# Mutating a nanobody against an anti-sigma factor antagonist

The target is an anti-sigma factor antagonist from a Thermoleophilaceae bacterium, possibly a single domain of it: MADGGMVGLEIEERDEVVIARLTGELDIAEATFTGEAIAAAVSTARLGLVVDCSKLEFIDSSGIAMLFSLARRLASRRQSMRVAADPEGPVARVLEIVEFERAAPVVAEPEAAITDIQSPPA

The starting binder is a nanobody of 117 residues: QVQLVESGGGLVQAGGSLRLSCAASGITFSASRMAWYRQDPGKQRALVARINGLGFTKYDDSVKGRFTISRDNAKNTVHLQMNSLKPEDTAVYYCNAYDSYDREDYWGQGTQVTVSS

The two are predicted to dock like this:
Amino acid sequence: MADGGMVGLEIEERDEVVIARLTGELDIAEATFTGEAIAAAVSTARLGLVVDCSKLEFIDSSGIAMLFSLARRLASRRQSMRVAADPEGPVARVLEIVEFERAAPVVAEPEAAITDIQSPPA
Amino acid sequence: QVQLVESGGGLVQAGGSLRLSCAASGITFSASRMAWYRQDPGKQRALVARINGLGFTKYDDSVKGRFTISRDNAKNTVHLQMNSLKPEDTAVYYCNAYDSYDREDYWGQGTQVTVSS
Repeated sequence: MADGGMVGLEIEERDEVVIARLTGELDIAEATFTGEAIAAAVSTARLGLVVDCSKLEFIDSSGIAMLFSLARRLASRRQSMRVAADPEGPVARVLEIVEFERAAPVVAEPEAAITDIQSPPA
Repeated sequence: QVQLVESGGGLVQAGGSLRLSCAASGITFSASRMAWYRQDPGKQRALVARINGLGFTKYDDSVKGRFTISRDNAKNTVHLQMNSLKPEDTAVYYCNAYDSYDREDYWGQGTQVTVSS
């Protein structure tokens, strides 16, 4: 029951990559709790994290700050992070405006993001 | 080892067109922000156009409407289509990749574009 009309979070682990799938709306009411839940799921032994925003309908500055905080935490632990977003969706535009790719890669396909973390370039 | 190899530069008359290409290896190309910069003698490199991993683009005002940046993730290439060229577009053009995993900028060797009147 991840959909309570605000934000939904589904966490999956796949071969040492944690996938956090977001739906609904991520704003100040949910950002801190959502960020803490994702951070708790990504143990230091994992290769990295994909935050899948491809079905997320809305994100505000609090949600963006949460994503930056996750990126800083994983970088300090030398773990990979990717954000997936639908190029035609509303979240992609926000990520472009804030230049989120300076903190972690932003990609269109969540499956490609998982593969990238599992098989980095030589 | 990261390599960025530019091609497509040359001499062209004003009003003409050129297409620059940059082949990338050693990076996760689909996740990288790609860009073209130009450098005039004695000046720092300046952004001409960039394209992020989602395909969003940004252009310097002086080239907007005349230049188009695009990427082909299957071929690990980025292109700059340069139309309606002016003598002021004469410069060395550099391919740039930013890999946020490494937090590093990578640069190609540059390709000369010369637009004669």

The site includes a helical stretch of the target bearing Ala92, Arg93 and Glu96, the charged residues Glu99, Glu101 and Arg102, and a nonpolar loop from Ala104 to Ala108. Target Arg82 lies on a nearby strand. Numbering is sequential along each chain and follows no antibody scheme. All structures and binding effects described here come from computation, not experiment. Each design is made from, and compared with, the best so far, called the incumbent.

## Design 1: Arg33Ser and Gly53Ser

Arg33 in CDR1 forms salt bridges with target Glu99 and Glu101 but lies near the like charge of target Arg102. Gly53 in CDR2 grazes target Val106.

The pair is predicted to be neutral, so the starting design remains the incumbent. Ser33 hydrogen-bonds to target Glu101 and Ser53 to the backbone of target Val106. These bonds may offset the lost salt bridges, which include one from binder Arg50 to target Glu99.

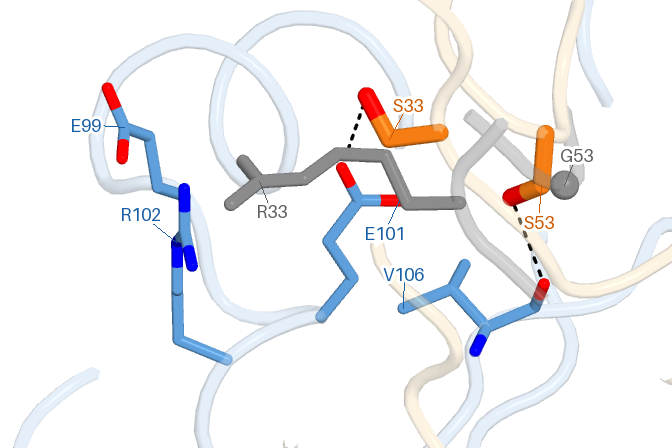
Arg33Ser and Gly53Ser, with old side chains gray, new ones orange, and target Glu99, Glu101, Arg102 and Val106 blue. Each close-up shows one of several predicted models, with close polar atoms joined by dashes; the text goes by what most predictions agree on, which may be fewer bonds.

## Design 2: Phe56Val and Tyr101Glu

Phe56 in CDR2 rests against target Ala92, Arg93 and Glu96, while Tyr101 in CDR3 contacts target Ser80.

The result is a large predicted gain and a new incumbent. Binder Glu101 forms a salt bridge with target Arg82, and Val56 still meets target Ala92 and Glu96. Binder Arg50 now pairs with target Glu96, and the backbone of binder Thr57 hydrogen-bonds to target Arg93. The new acid and a closer fit to the helix may both contribute, but their effects cannot be separated.

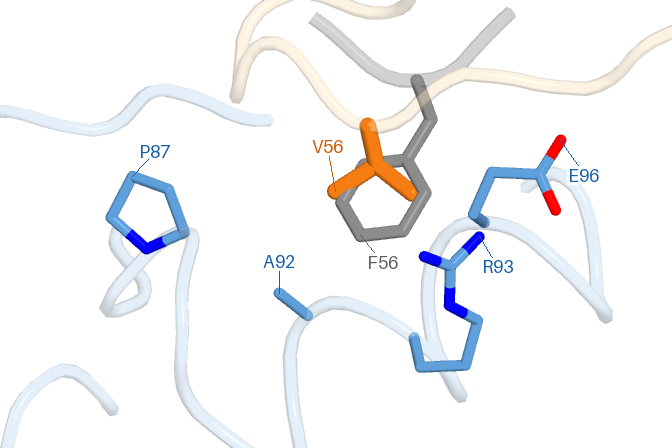
Phe56Val beside target Pro87, Ala92, Arg93 and Glu96.

## Design 3: Leu54Val

Leu54 in CDR2 sits among target Ala85, Ala92, Val106, Val107 and Ala108.

Valine ranks about the same and is not adopted. It gives up target Ala92 and Ala108 but reaches Pro87, apparently an even exchange of nonpolar contacts.

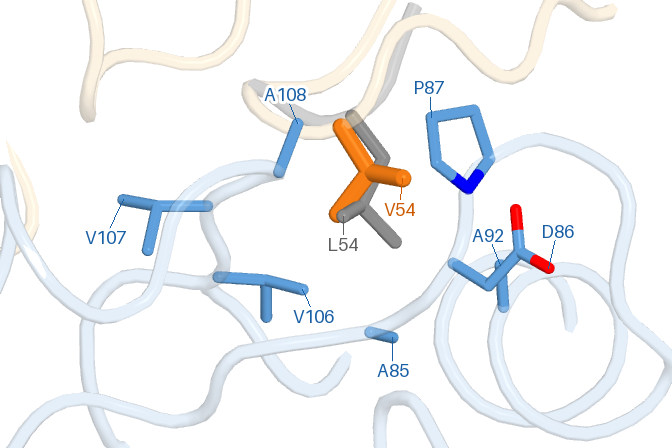
Leu54Val among target Ala85, Pro87, Ala92 and Val106 to Ala108.

## Design 4: Thr28Ile and Asp105Leu

Thr28 in CDR1 only brushes target Asp116 and Pro121. Asp105 in CDR3 forms a salt bridge with target Arg102.

This design is predicted to bind worse and is set aside. Ile28 leans on target Pro121, but Leu105 finds no lasting partner. The peripheral contact probably fails to repay the lost charge pair.

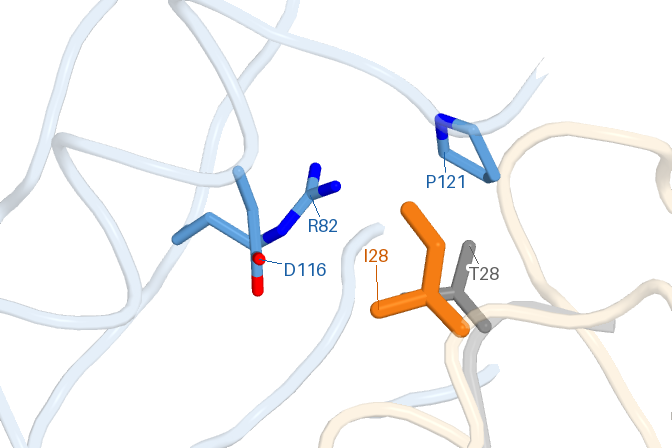
Thr28Ile with target Arg82, Asp116 and Pro121.

## Design 5: Lys58Arg

Lys58 in CDR2 makes only marginal contact with target Glu96.

Arginine is predicted to strengthen binding and joins the incumbent. It lies against target Glu96 and forms a salt bridge with it. Since the charge is unchanged, the likely advantage is the reach and hydrogen-bonding geometry of the guanidinium group.

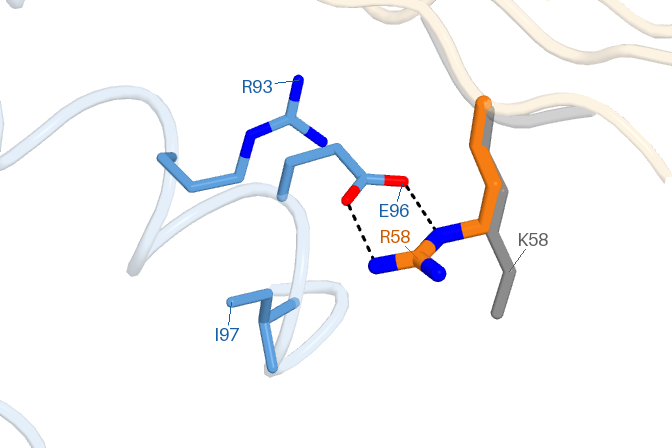
Lys58Arg beside target Arg93, Glu96 and Ile97.

## Design 6: Gly53Ile and Ser100Tyr

Gly53 lightly touches target Val106 and Ala108. Ser100 in CDR3 hydrogen-bonds to the backbone of target Glu101 and contacts target Pro105.

The combination ranks worse, and the incumbent stands. Ile53 meets target Val106 and bonds through its backbone to target Glu101. Tyr100 covers target Ala103 to Pro105 but loses the serine's hydrogen bond. Added bulk may be a poor substitute for that bond, although either mutation could be responsible.

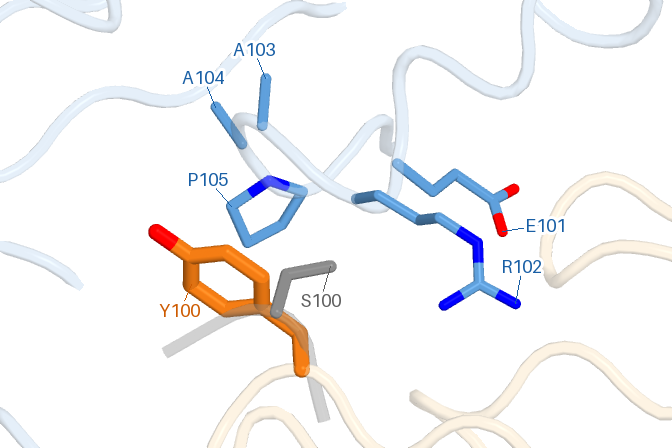
Ser100Tyr along target residues Glu101 to Pro105.

## Design 7: Asp105Arg

In the present incumbent, Asp105 is only just in contact with target Arg102.

Reversing its charge gives a predicted loss, so aspartate stays. Arg105 holds no steady contact with the target, plausibly because a positive side chain gains nothing by approaching target Arg102.

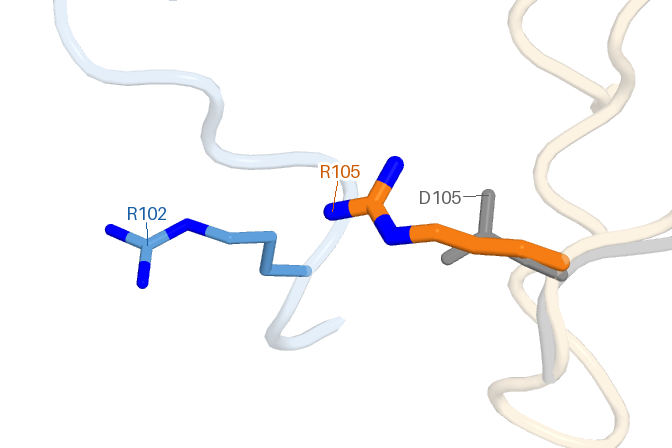
Asp105Arg with target Arg102.

## Design 8: Arg33Lys and Tyr98Thr

Arg33 lies against target Glu101, close to Arg102, and Tyr98 in CDR3 contacts both of these target residues.

The pair is predicted to be strongly deleterious and is discarded. The nanobody can no longer be placed reliably on the target, so there are no new contacts to explain the result or to divide it between the mutations.

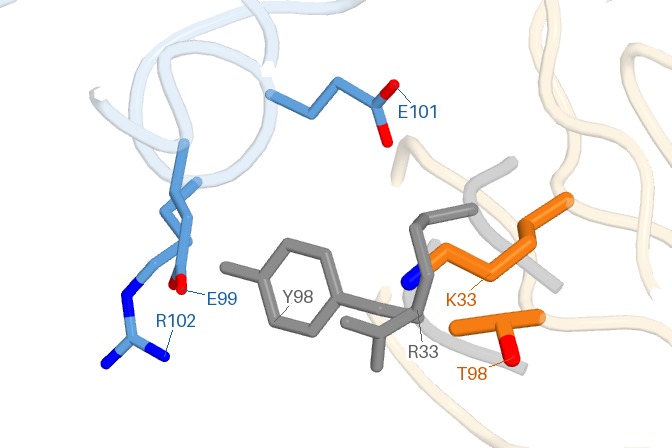
Arg33Lys and Tyr98Thr with target Glu99, Glu101 and Arg102.

## Design 9: Ser100Asp

Ser100 touches target Pro105 and hydrogen-bonds to the backbone of target Glu101.

Aspartate brings a large predicted loss and is not kept. It retains the proline contact and even gains a salt bridge with target Arg82, but the backbone bond disappears. A carboxylate cannot donate a hydrogen bond as a hydroxyl can and is costly to strip of water, which may outweigh the new pairing.

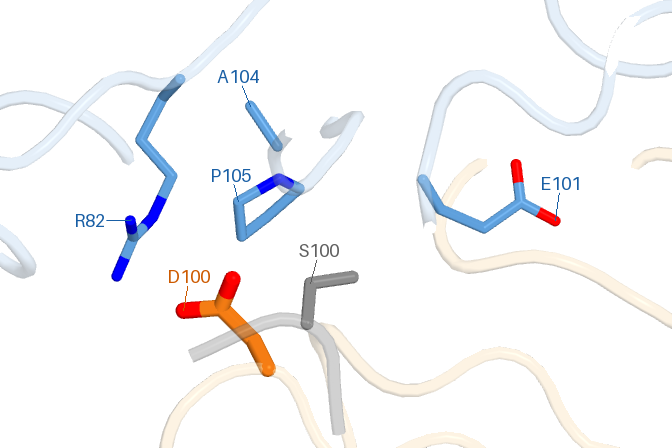
Ser100Asp with target Arg82, Glu101, Ala104 and Pro105.

## Design 10: Arg58Asp and Asp105Leu

Arg58 forms a salt bridge with target Glu96, while Asp105 skims target Arg102.

This design ranks far worse than the incumbent, and its binding geometry is uncertain. Repulsion between Asp58 and target Glu96 is a reasonable suspect, though removing Asp105 may add to the cost.

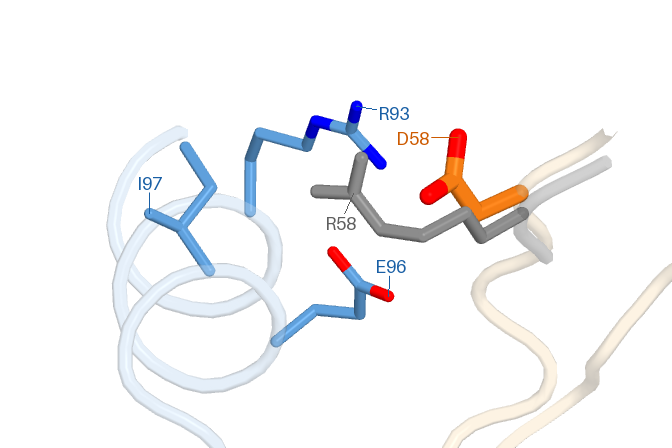
Arg58Asp beside target Arg93, Glu96 and Ile97.

## Design 11: Gly53Ser

Gly53, which has only glancing contact with target Val106 and Ala108, is now mutated alone.

Serine is predicted to be beneficial and is carried forward. It hydrogen-bonds to target Glu101 through both side chain and backbone, and also bonds to the backbone of target Val106. A small hydroxyl appears to suit this gap. In design 1, Arg33Ser may have cancelled the benefit.

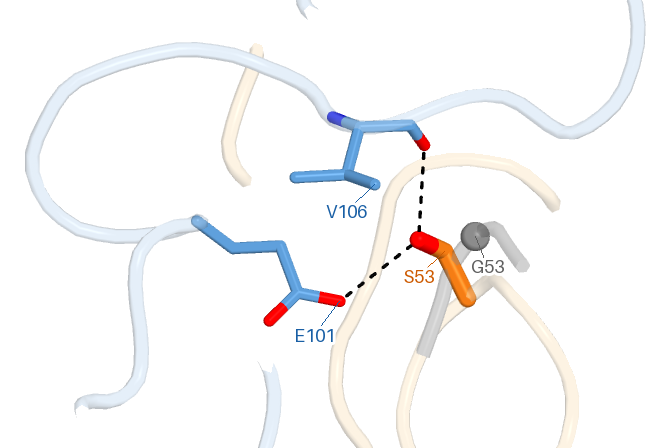
Gly53Ser with target Glu101 and Val106.

## Design 12: Arg50Asn

Arg50 in CDR2 forms salt bridges with target Glu96 and Glu99 and hydrogen-bonds to the backbone of the former.

The mutation is predicted to weaken binding, so arginine remains. Asn50 keeps just a hydrogen bond to target Glu96. Binder Arg58 picks up a salt bridge with target Glu99, but this seems insufficient to replace a positive charge serving both acids.

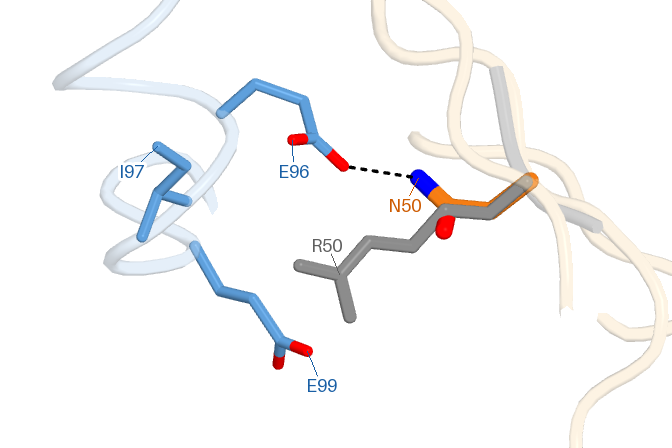
Arg50Asn beside target Glu96, Ile97 and Glu99.

## Design 13: Arg33Lys and Arg50Phe

Both arginines pair with target Glu99, and Arg50 also engages target Glu96.

A large predicted loss leaves the incumbent in place. No dependable arrangement of the complex emerges. Phenylalanine presumably leaves the target's acids short of a partner, while the part played by lysine is unresolved.

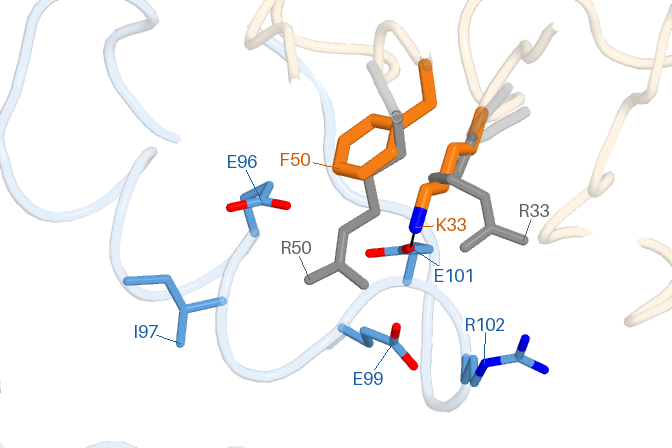
Arg50Phe and Arg33Lys with target Glu96, Ile97, Glu99, Glu101 and Arg102.

## Design 14: Leu54Ala

Leu54 now nestles among target Pro87, Ala92 and Val106 to Ala108.

Alanine ranks worse and is dropped. It keeps target Val106 and Val107 and adds a backbone-to-backbone hydrogen bond with the former, but loses the rest of the patch. Given that valine is tolerated in design 3, a methyl group is probably too small to fill the space.

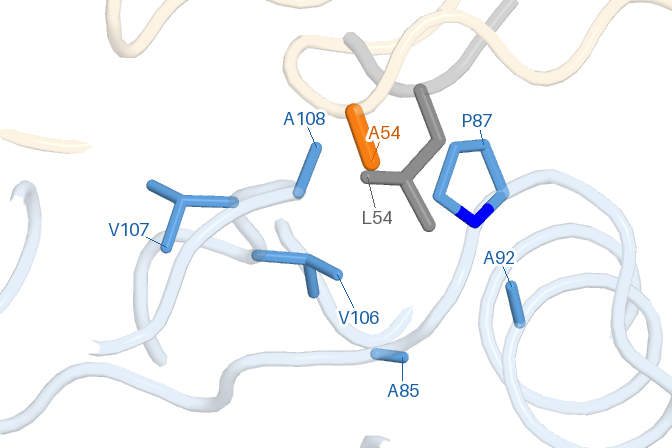
Leu54Ala among target Ala85, Pro87, Ala92 and Val106 to Ala108.

## Design 15: Tyr98Gln and Glu101Trp

Tyr98 lies along target Arg102 and hydrogen-bonds to its backbone. Binder Glu101 pairs with target Arg82.

The design is predicted to bind far worse and is rejected. Gln98 scarcely reaches target Glu99 and Arg102. Trp101 contacts target Arg82, Pro120 and Pro121 without a salt bridge, and binder Asp105 loses its own bridge to target Arg102. Aromatic packing seems unable to compensate for these combined losses.

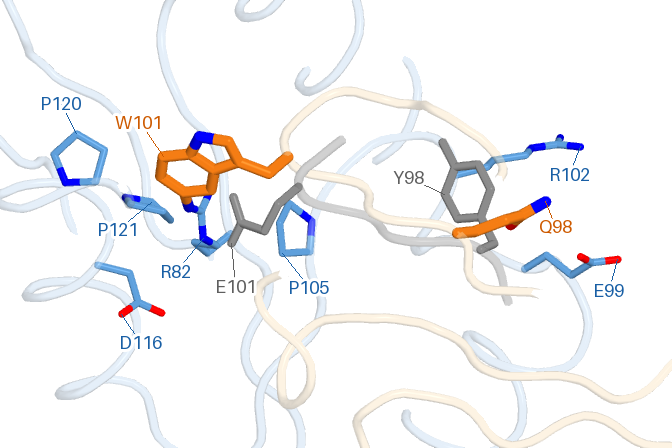
Glu101Trp and Tyr98Gln with target Arg82, Glu99, Arg102, Pro120 and Pro121.

## Design 16: Arg33Leu and Leu54Arg

Arg33 pairs with target Glu99, and Leu54 occupies the nonpolar patch around target Val106 and Val107.

Exchanging them is predicted to weaken binding greatly, and the incumbent is unchanged. The modelled placement is too uncertain to read contacts from. Removing a charge from an acidic neighborhood and forcing one into a nonpolar patch could each be costly.

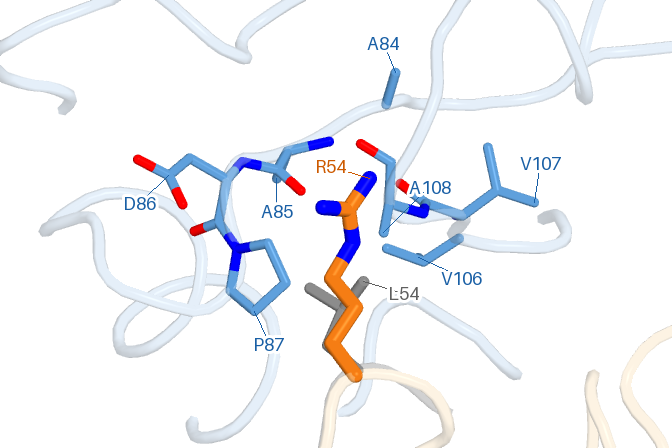
Leu54Arg, overlaid on the incumbent's pose, with target Ala84 to Pro87 and Val106 to Ala108.

## Design 17: Tyr98Arg

Tyr98, which rests on target Arg102 and bonds to its backbone, is this time the only residue changed.

Arginine ranks far worse and is not retained. It hardly contacts target Arg102, and the salt bridge from binder Asp105 to that residue also goes. Like-charge repulsion may contribute, but the threonine and glutamine designs also fare badly, which is consistent with a need for the tyrosine itself.

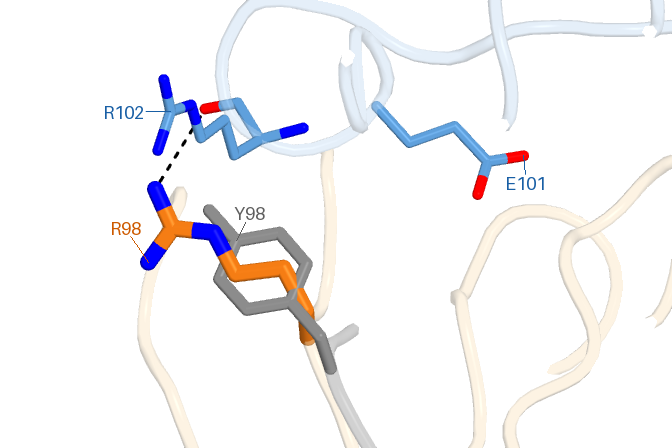
Tyr98Arg beside target Glu101 and Arg102.

## Design 18: Ala31Val and Thr57Tyr

Ala31 in CDR1 has no persistent target contact in the incumbent. Thr57 in CDR2 hydrogen-bonds through its backbone to target Arg93.

Together the mutations give a predicted gain, and both are kept. Val31 reaches target Pro105, binder Ser100 gains packing against target Glu101, and Tyr57 preserves the backbone bond. The added nonpolar contact is a plausible cause, but neither mutation is tested alone.

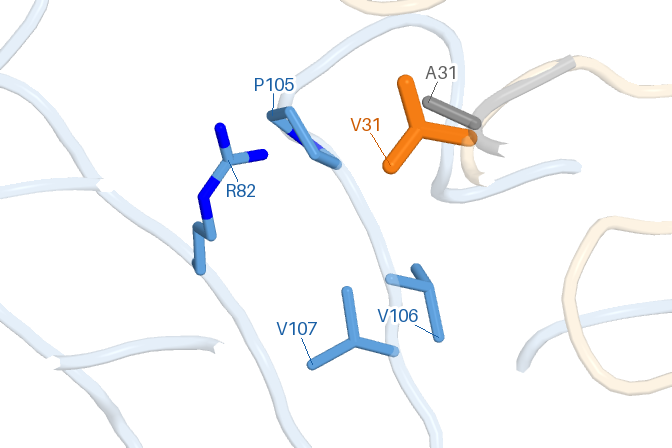
Ala31Val with target Arg82, Pro105, Val106 and Val107.

## The final design

Design 18 is the best overall and is predicted to bind far better than the start. It carries Ala31Val, Gly53Ser, Phe56Val, Thr57Tyr, Lys58Arg and Tyr101Glu.

Its sequence is: QVQLVESGGGLVQAGGSLRLSCAASGITFSVSRMAWYRQDPGKQRALVARINSLGVYRYDDSVKGRFTISRDNAKNTVHLQMNSLKPEDTAVYYCNAYDSEDREDYWGQGTQVTVSS

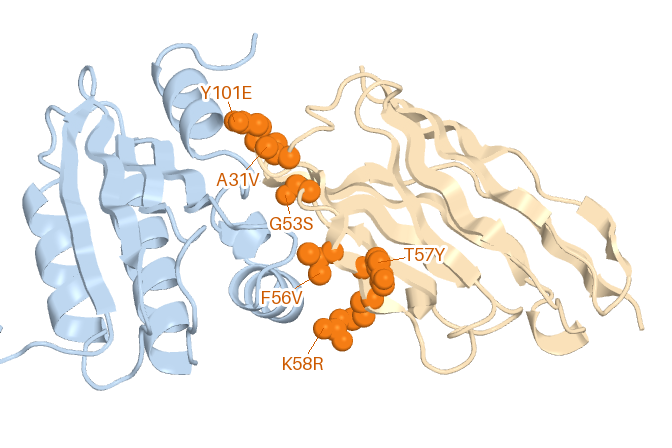
The final complex, with the target pale blue, the binder pale orange and side chains that differ from the start as orange spheres.

## What this target wants from a binder

The predictions favor arginines at binder positions 50 and 58, facing the target's acidic Glu96 and Glu99. Binder Arg33 probably belongs with them, although it is never mutated alone. Acids are favored at binder positions 101 and 105, opposite target Arg82 and Arg102, with the evidence for 101 coming only from paired mutations.

Along the target's nonpolar loop, the predictions favor leucine or valine at binder position 54 and small hydrogen-bonding serines at 53 and 100. Tyrosine is preferred at 98, against target Arg102. Valines at 31 and 56 and tyrosine at 57 accompany predicted gains without earning individual credit.

The changes to avoid, by these predictions, are removing or reversing the paired charges, shrinking position 54 to alanine, replacing Tyr98, and putting an acid at 100 or bulky residues at both 53 and 100. A new contact, even a salt bridge, can come with a predicted loss when it displaces a well-placed hydrogen bond.